# A nanobody on the strands of an Asp23/Gls24 family protein

The surface covered by the binder consisted mainly of β-strands, rich in valine and leucine and accompanied by a few charged residues. It belonged to an Asp23/Gls24 family envelope stress response protein from Aeromicrobium, and the sequence used may represent a single domain. The binder was a nanobody of 126 residues, numbered here sequentially rather than by an antibody scheme.

Target sequence: MDPGRRAVETREAGYVRVGERLVGAEGVQHVVLEVVRHGSDGVTLLLGRLHGDEVRELLRRELGPDEPVRVRVDVGPTT

Starting nanobody: QVQLQESGGGLVQAGGSLRLSCAASERTSSIKIMGWFRQGPGKEREFAAAIDLRLGIKYYADSVKGRFTISRDNDKNTVYLQMNSLKPDDTAVYYCAASRRSDYPGLFSEKNFQYWGQGTQVTVSS

All structures were computed rather than measured, and every verdict on binding was a prediction drawn from the modeled interface.

At the start, the binder's CDR2 supplied most of the contacts. R54 lay against target P77, L55 against target G19, I57 against target V31, and Y59 against target L33 and V55. Binder K58 formed backbone hydrogen bonds with target D53 and V55, plus a salt bridge with D53. Framework Y60 met target E54, and Y104 of CDR3 reached target L33.

Each variant was made from, and compared with, the parent sequence, meaning the best design up to that point. All substitutions were in the binder.

## CDR3 and CDR2 around target L33

The first variant, K111N, replaced a CDR3 lysine that had no persistent contact with the target. Its predicted effect was neutral, and the parent sequence was kept. The asparagine also stayed out of contact, which probably explained why the lost charge mattered little.

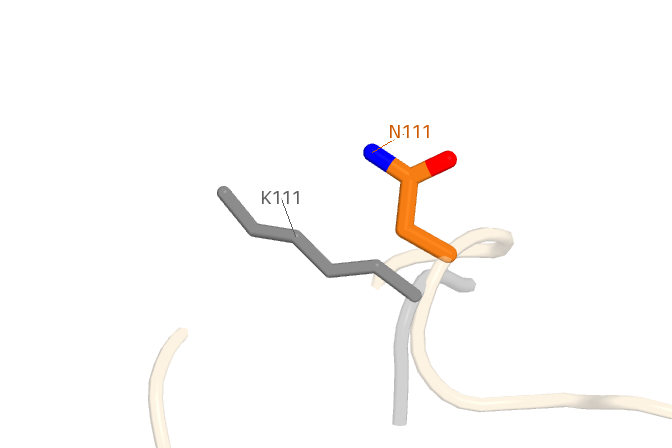
The K111N site, with no target residue near enough to draw; close-ups show the old side chain in gray, the new in orange and target residues in blue. The close-ups each come from a single predicted structure, whose polar contacts are dashed; some don't hold up in repeat predictions, and the text doesn't count them.

L55I and Y104H came together, altering the residues that rested on target G19 and L33, respectively. The pair was computed to be favorable and became the parent sequence. Both new side chains kept those partners, and binder P105 gained contact with target L46, although the salt bridge from K58 to target D53 was lost. The smaller histidine may have let CDR3 settle closer, but this variant could not separate the two substitutions.

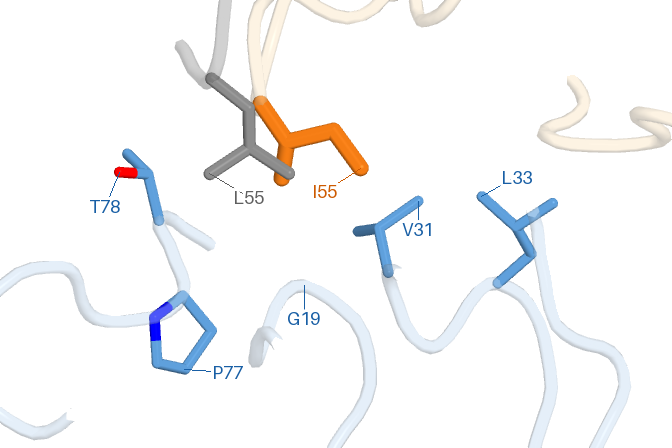
L55I beside target G19, V31, L33 and P77.

Y59V and H104V then placed valines where rings had lain against target V55 and L33. The result was a large predicted loss, and the variant was dropped. No reliable binding arrangement emerged. Two short side chains may have left the hydrophobic surface poorly covered, though either substitution could have been responsible.

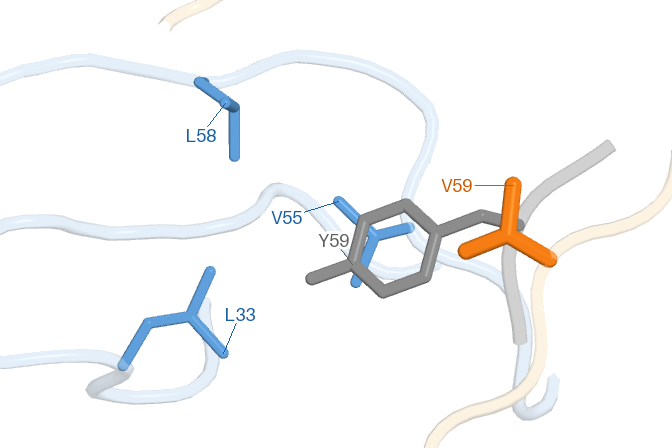
Y59V with target L33, V55 and L58.

L107I exchanged one isomer for another at a CDR3 position without a stable target contact. It scored above the parent sequence and was carried forward. The isoleucine made no lasting contact either, so direct interactions did not explain the gain; an effect on loop shape was one possibility.

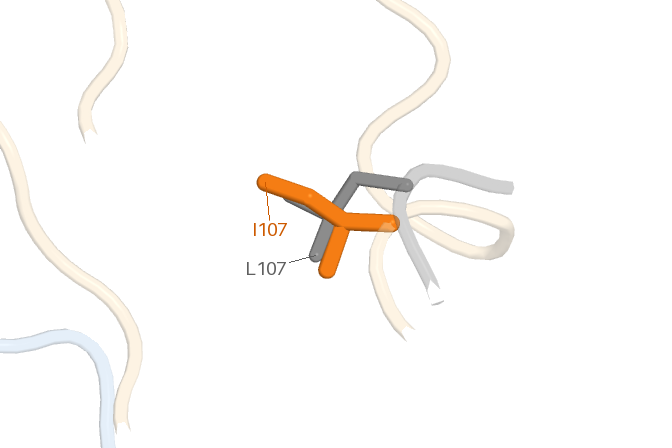
The L107I site, with no target residue within drawing range.

## CDR2 from target G19 to V55

Y59L put an aliphatic side chain in place of the tyrosine resting on target V55. The predicted effect was strongly negative, and the tyrosine stayed. The complex could not be modeled with confidence. Because leucine is itself hydrophobic, this suggested that the position needed something more particular, perhaps the broad face of a ring or its hydroxyl group.

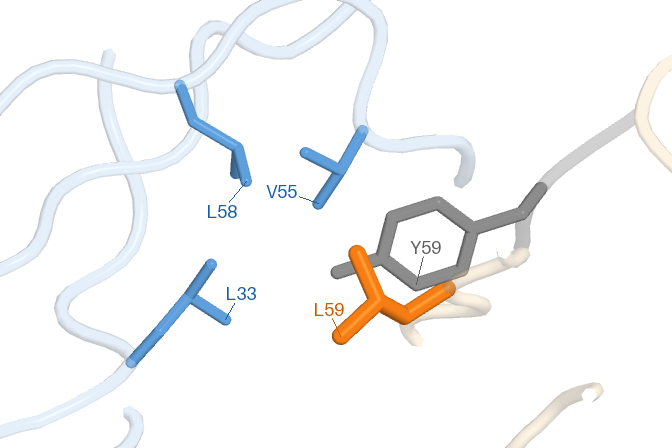
Y59L facing target L33, V55 and L58.

The next variant combined K58V with Y59I. In the parent sequence, K58 had regained its salt bridge with target D53 and still hydrogen-bonded through its backbone to D53 and V55, while Y59 covered V55. The variant scored far below the parent sequence and was discarded, with no dependable placement on the target. Valine could in principle keep backbone bonds but not a salt bridge, and the simultaneous loss of the tyrosine left the cause ambiguous.

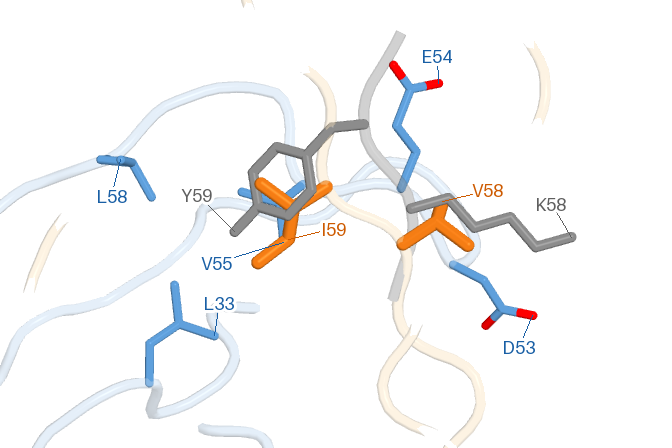
K58V and Y59I near target D53, E54 and V55.

I55V shortened the side chain on target G19, and the accompanying G56S altered a glycine that only grazed target D53. Together they were computed to be highly unfavorable and were not retained. The binder's position became uncertain. Valine might have fallen short of the target, or serine might have disfavored a backbone conformation available to glycine.

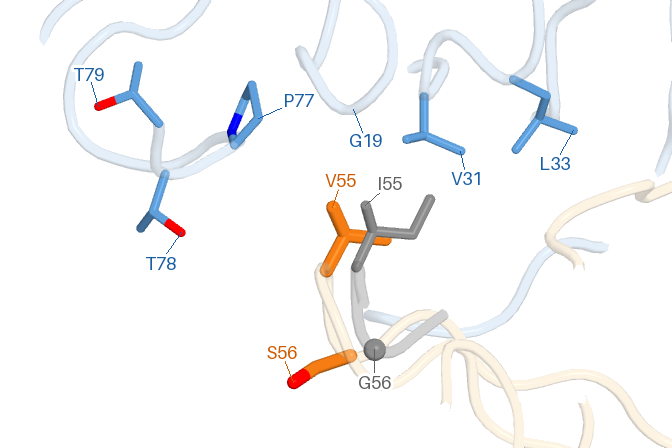
I55V and G56S near target G19, V31, L33 and P77.

I57V was paired with Y59I, changing an isoleucine that touched target V31 and V55 along with the tyrosine on V55. A large predicted loss followed, leaving the parent sequence in place. The model offered no trustworthy complex. Removing the tyrosine again was a plausible cause, but this variant did not reveal what I57V did alone.

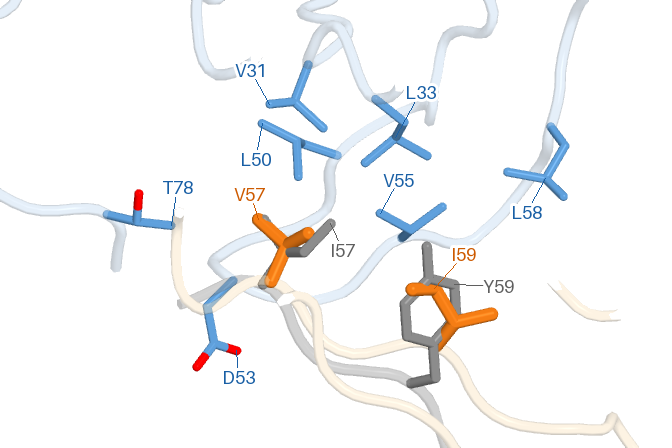
I57V and Y59I among target V31, L33, L50 and V55.

Y59E introduced an acid where the ring had met target V55. This variant scored far below the parent sequence and was set aside, having no well-defined binding mode. Besides removing the ring, it would have put a carboxylate against a nonpolar surface, where shedding water is costly.

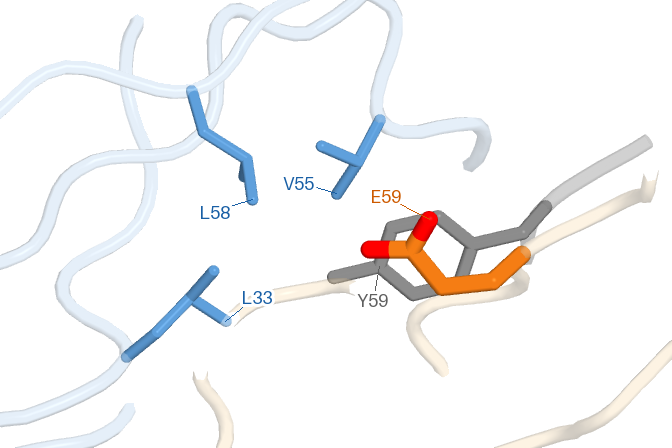
Y59E opposite target L33, V55 and L58.

## The hydrophobic patch and its acidic border

H104Y restored the original tyrosine in place of the histidine touching target L33. The reversion was computed to be very unfavorable, so histidine remained. The tyrosine reached target L33, L46 and L58, while binder I57 picked up target L50 and D53 and binder Y59 picked up L33. However, P105 lost target L46 and L58, and framework K65 lost a salt bridge with target E54. The larger ring apparently displaced the proline and shifted the binder, and the added contacts did not compensate.

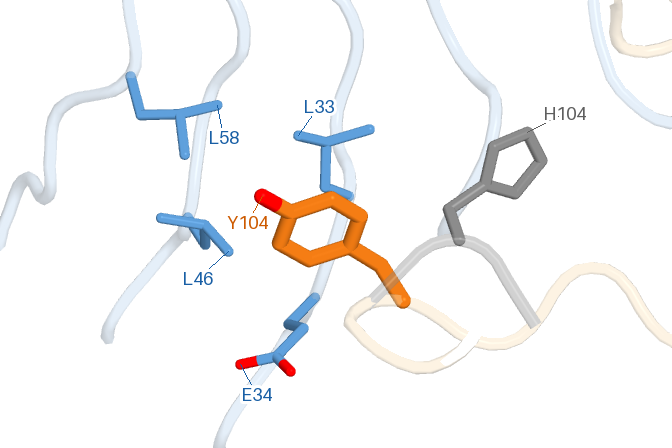
H104Y with target L33, E34, L46 and L58, the earlier binder superimposed on the new pose.

Y59N substituted a small, neutral amide for the tyrosine on target V55. The predicted loss was large, and the substitution was not kept. Again the binder could not be placed reliably. With nonpolar, acidic and neutral polar replacements all faring poorly, the missing aromatic ring was the simplest shared explanation.

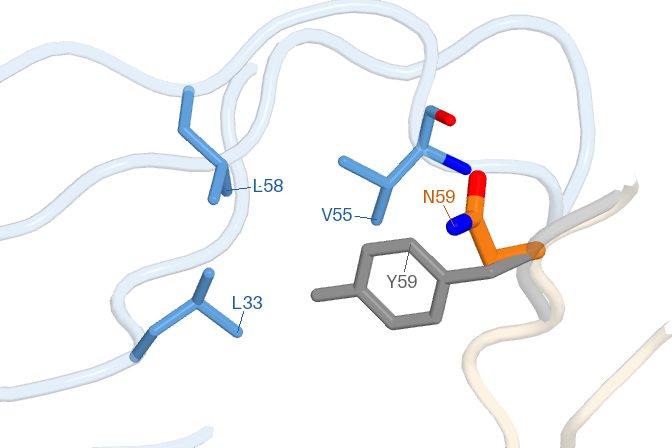
Y59N overlaid on the earlier design's pose, with target L33, V55 and L58.

I57L moved the branch point of the side chain lying on target V31 and V55. Its predicted effect was sharply negative, and it went no further. No convincing complex was obtained. As size and hydrophobicity were essentially unchanged, shape probably mattered: isoleucine branches at the β-carbon, which favors an extended backbone, whereas leucine branches farther out.

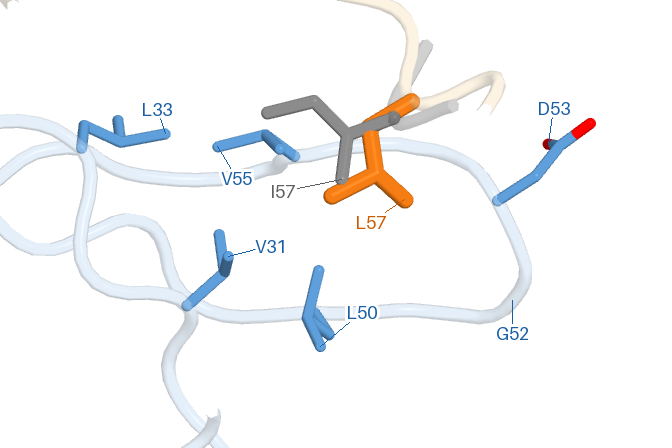
I57L among target V31, L33, L50 and V55.

I55S replaced the isoleucine over target G19 with a small polar residue. It scored far below the parent sequence, which was retained, and its orientation on the target was unresolved. A glycine leaves room above a strand for a partner's side chain. Leucine and isoleucine had both occupied that space, and serine was probably too short and polar to do so.

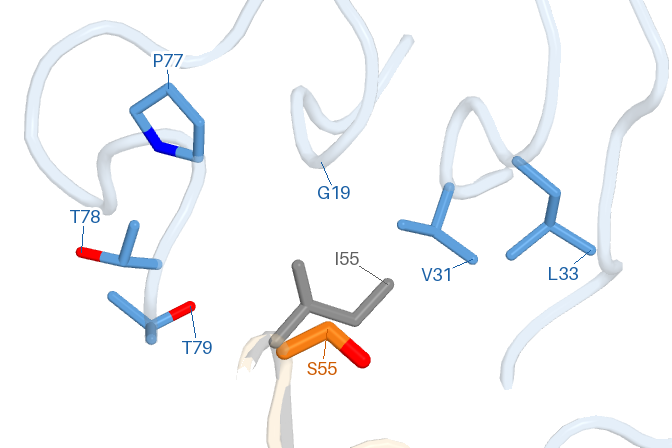
I55S overlaid on the earlier design's pose, near target G19, V31 and P77.

K58R conserved the charge of the lysine that lay against target D53, formed a salt bridge with it, and made backbone bonds to D53 and V55. The substitution brought a large predicted loss and was discarded. Arginine preserved the hydrogen bonds and the salt bridge, but no longer packed against D53, and binder P105 lost target L58. The bulkier guanidinium group may have disturbed the fit, although these modest changes did not fully explain so large an effect.

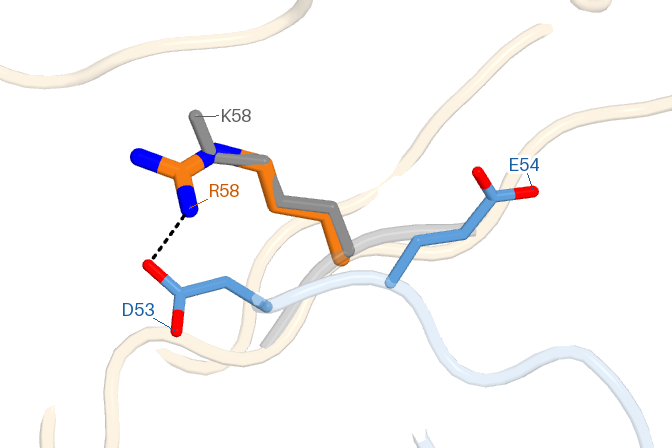
K58R beside target D53 and E54.

I57V, now on its own, removed one carbon from the residue contacting target V31 and V55. The predicted effect was positive, and this variant became the parent sequence. Valine kept both contacts and the β-branch that leucine lacked, perhaps fitting a tight space more easily. The result also pointed to Y59I as the likely source of the loss in the earlier pairing.

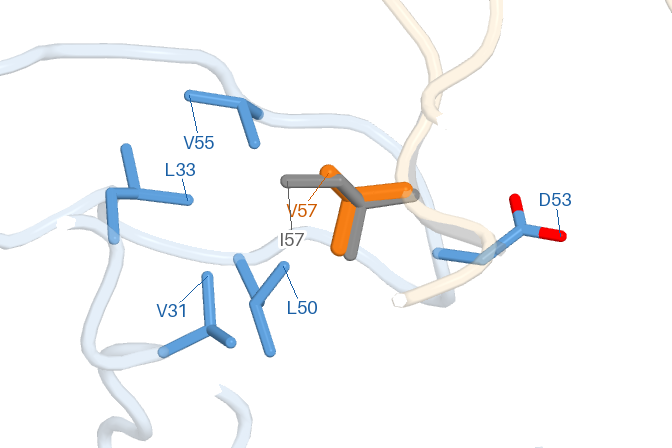
I57V among target V31, L33, L50 and V55.

## CDR3 beside target L46 and L58

P105Y placed an aromatic residue where proline had rested on target L46 and L58. It was computed to be unfavorable, and the proline stayed. Tyrosine touched the same two leucines, so the contacts gave no clear explanation. Proline's restraint of the loop backbone may have been what was lost.

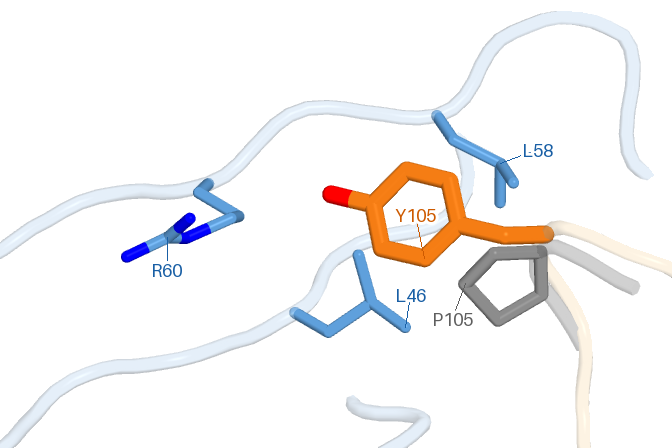
P105Y near target L46, L58 and R60.

S109T added a methyl group to a CDR3 residue with no sustained target contact. The variant scored below the parent sequence and was not adopted. Threonine remained out of contact, but binder P105 lost both target leucines, and binder D103 approached the similarly charged target E34. The substitution seemed to act indirectly, by repositioning the loop.

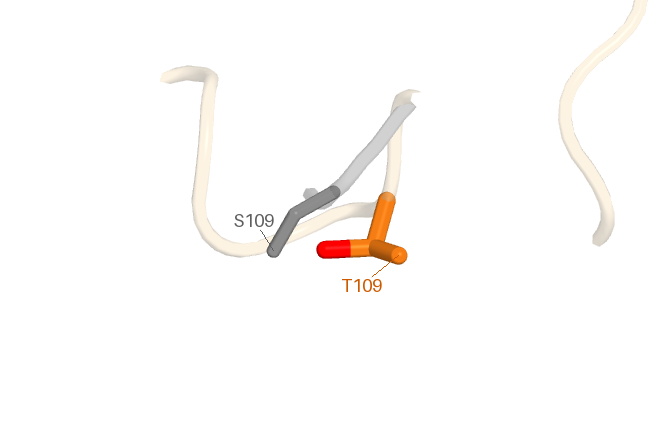
The S109T site, with no target residue close enough to appear.

K111N was tested again in the updated parent sequence, where the lysine still had no regular target partner. Predicted binding was essentially unchanged, and the lysine was kept. Asparagine likewise formed no steady contact, consistent with a position outside the interface.

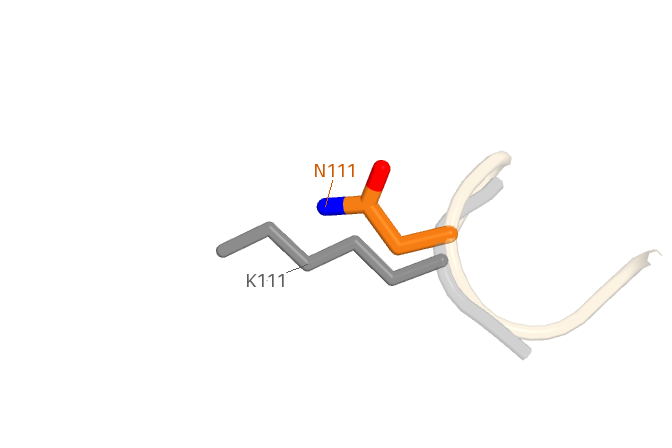
The K111N site, again without a nearby target residue.

## The interface as a whole

The best design carried L55I, I57V, Y104H and L107I. It scored far above the starting nanobody in predicted binding, although its modeled interface was only moderately confident.

Final nanobody: QVQLQESGGGLVQAGGSLRLSCAASERTSSIKIMGWFRQGPGKEREFAAAIDLRIGVKYYADSVKGRFTISRDNDKNTVYLQMNSLKPDDTAVYYCAASRRSDHPGIFSEKNFQYWGQGTQVTVSS

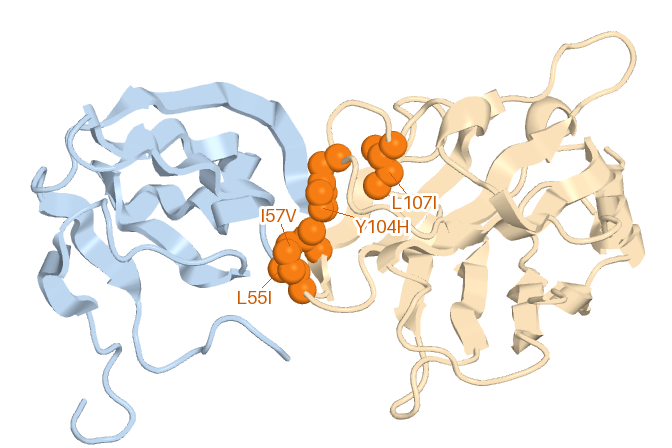
The final complex, with the target in pale blue, the binder in pale orange and side chains that differ from the start as orange spheres.

The predictions favored a closely fitted CDR2: a sizable aliphatic residue such as I55 over target G19, the small β-branched V57 on target V31 and V55, and Y59 on target V55. Lysine was preferred to arginine at binder position 58, where backbone hydrogen bonds and a salt bridge engaged the segment containing target D53. Framework Y60 and K65 met target E54, though K65 also lay near the like-charged target R56, and neither was varied.

In CDR3, the models preferred the compact H104 on target L33 and P105 on target L46 and L58, with I107 away from the interface and position 111 accepting lysine or asparagine. They argued against nonaromatic residues at 59, serine at 55, leucine at 57, tyrosine at 104 or 105, and threonine at 109. On this surface, predicted binding appeared to depend more on side-chain shape and loop placement than on added bulk.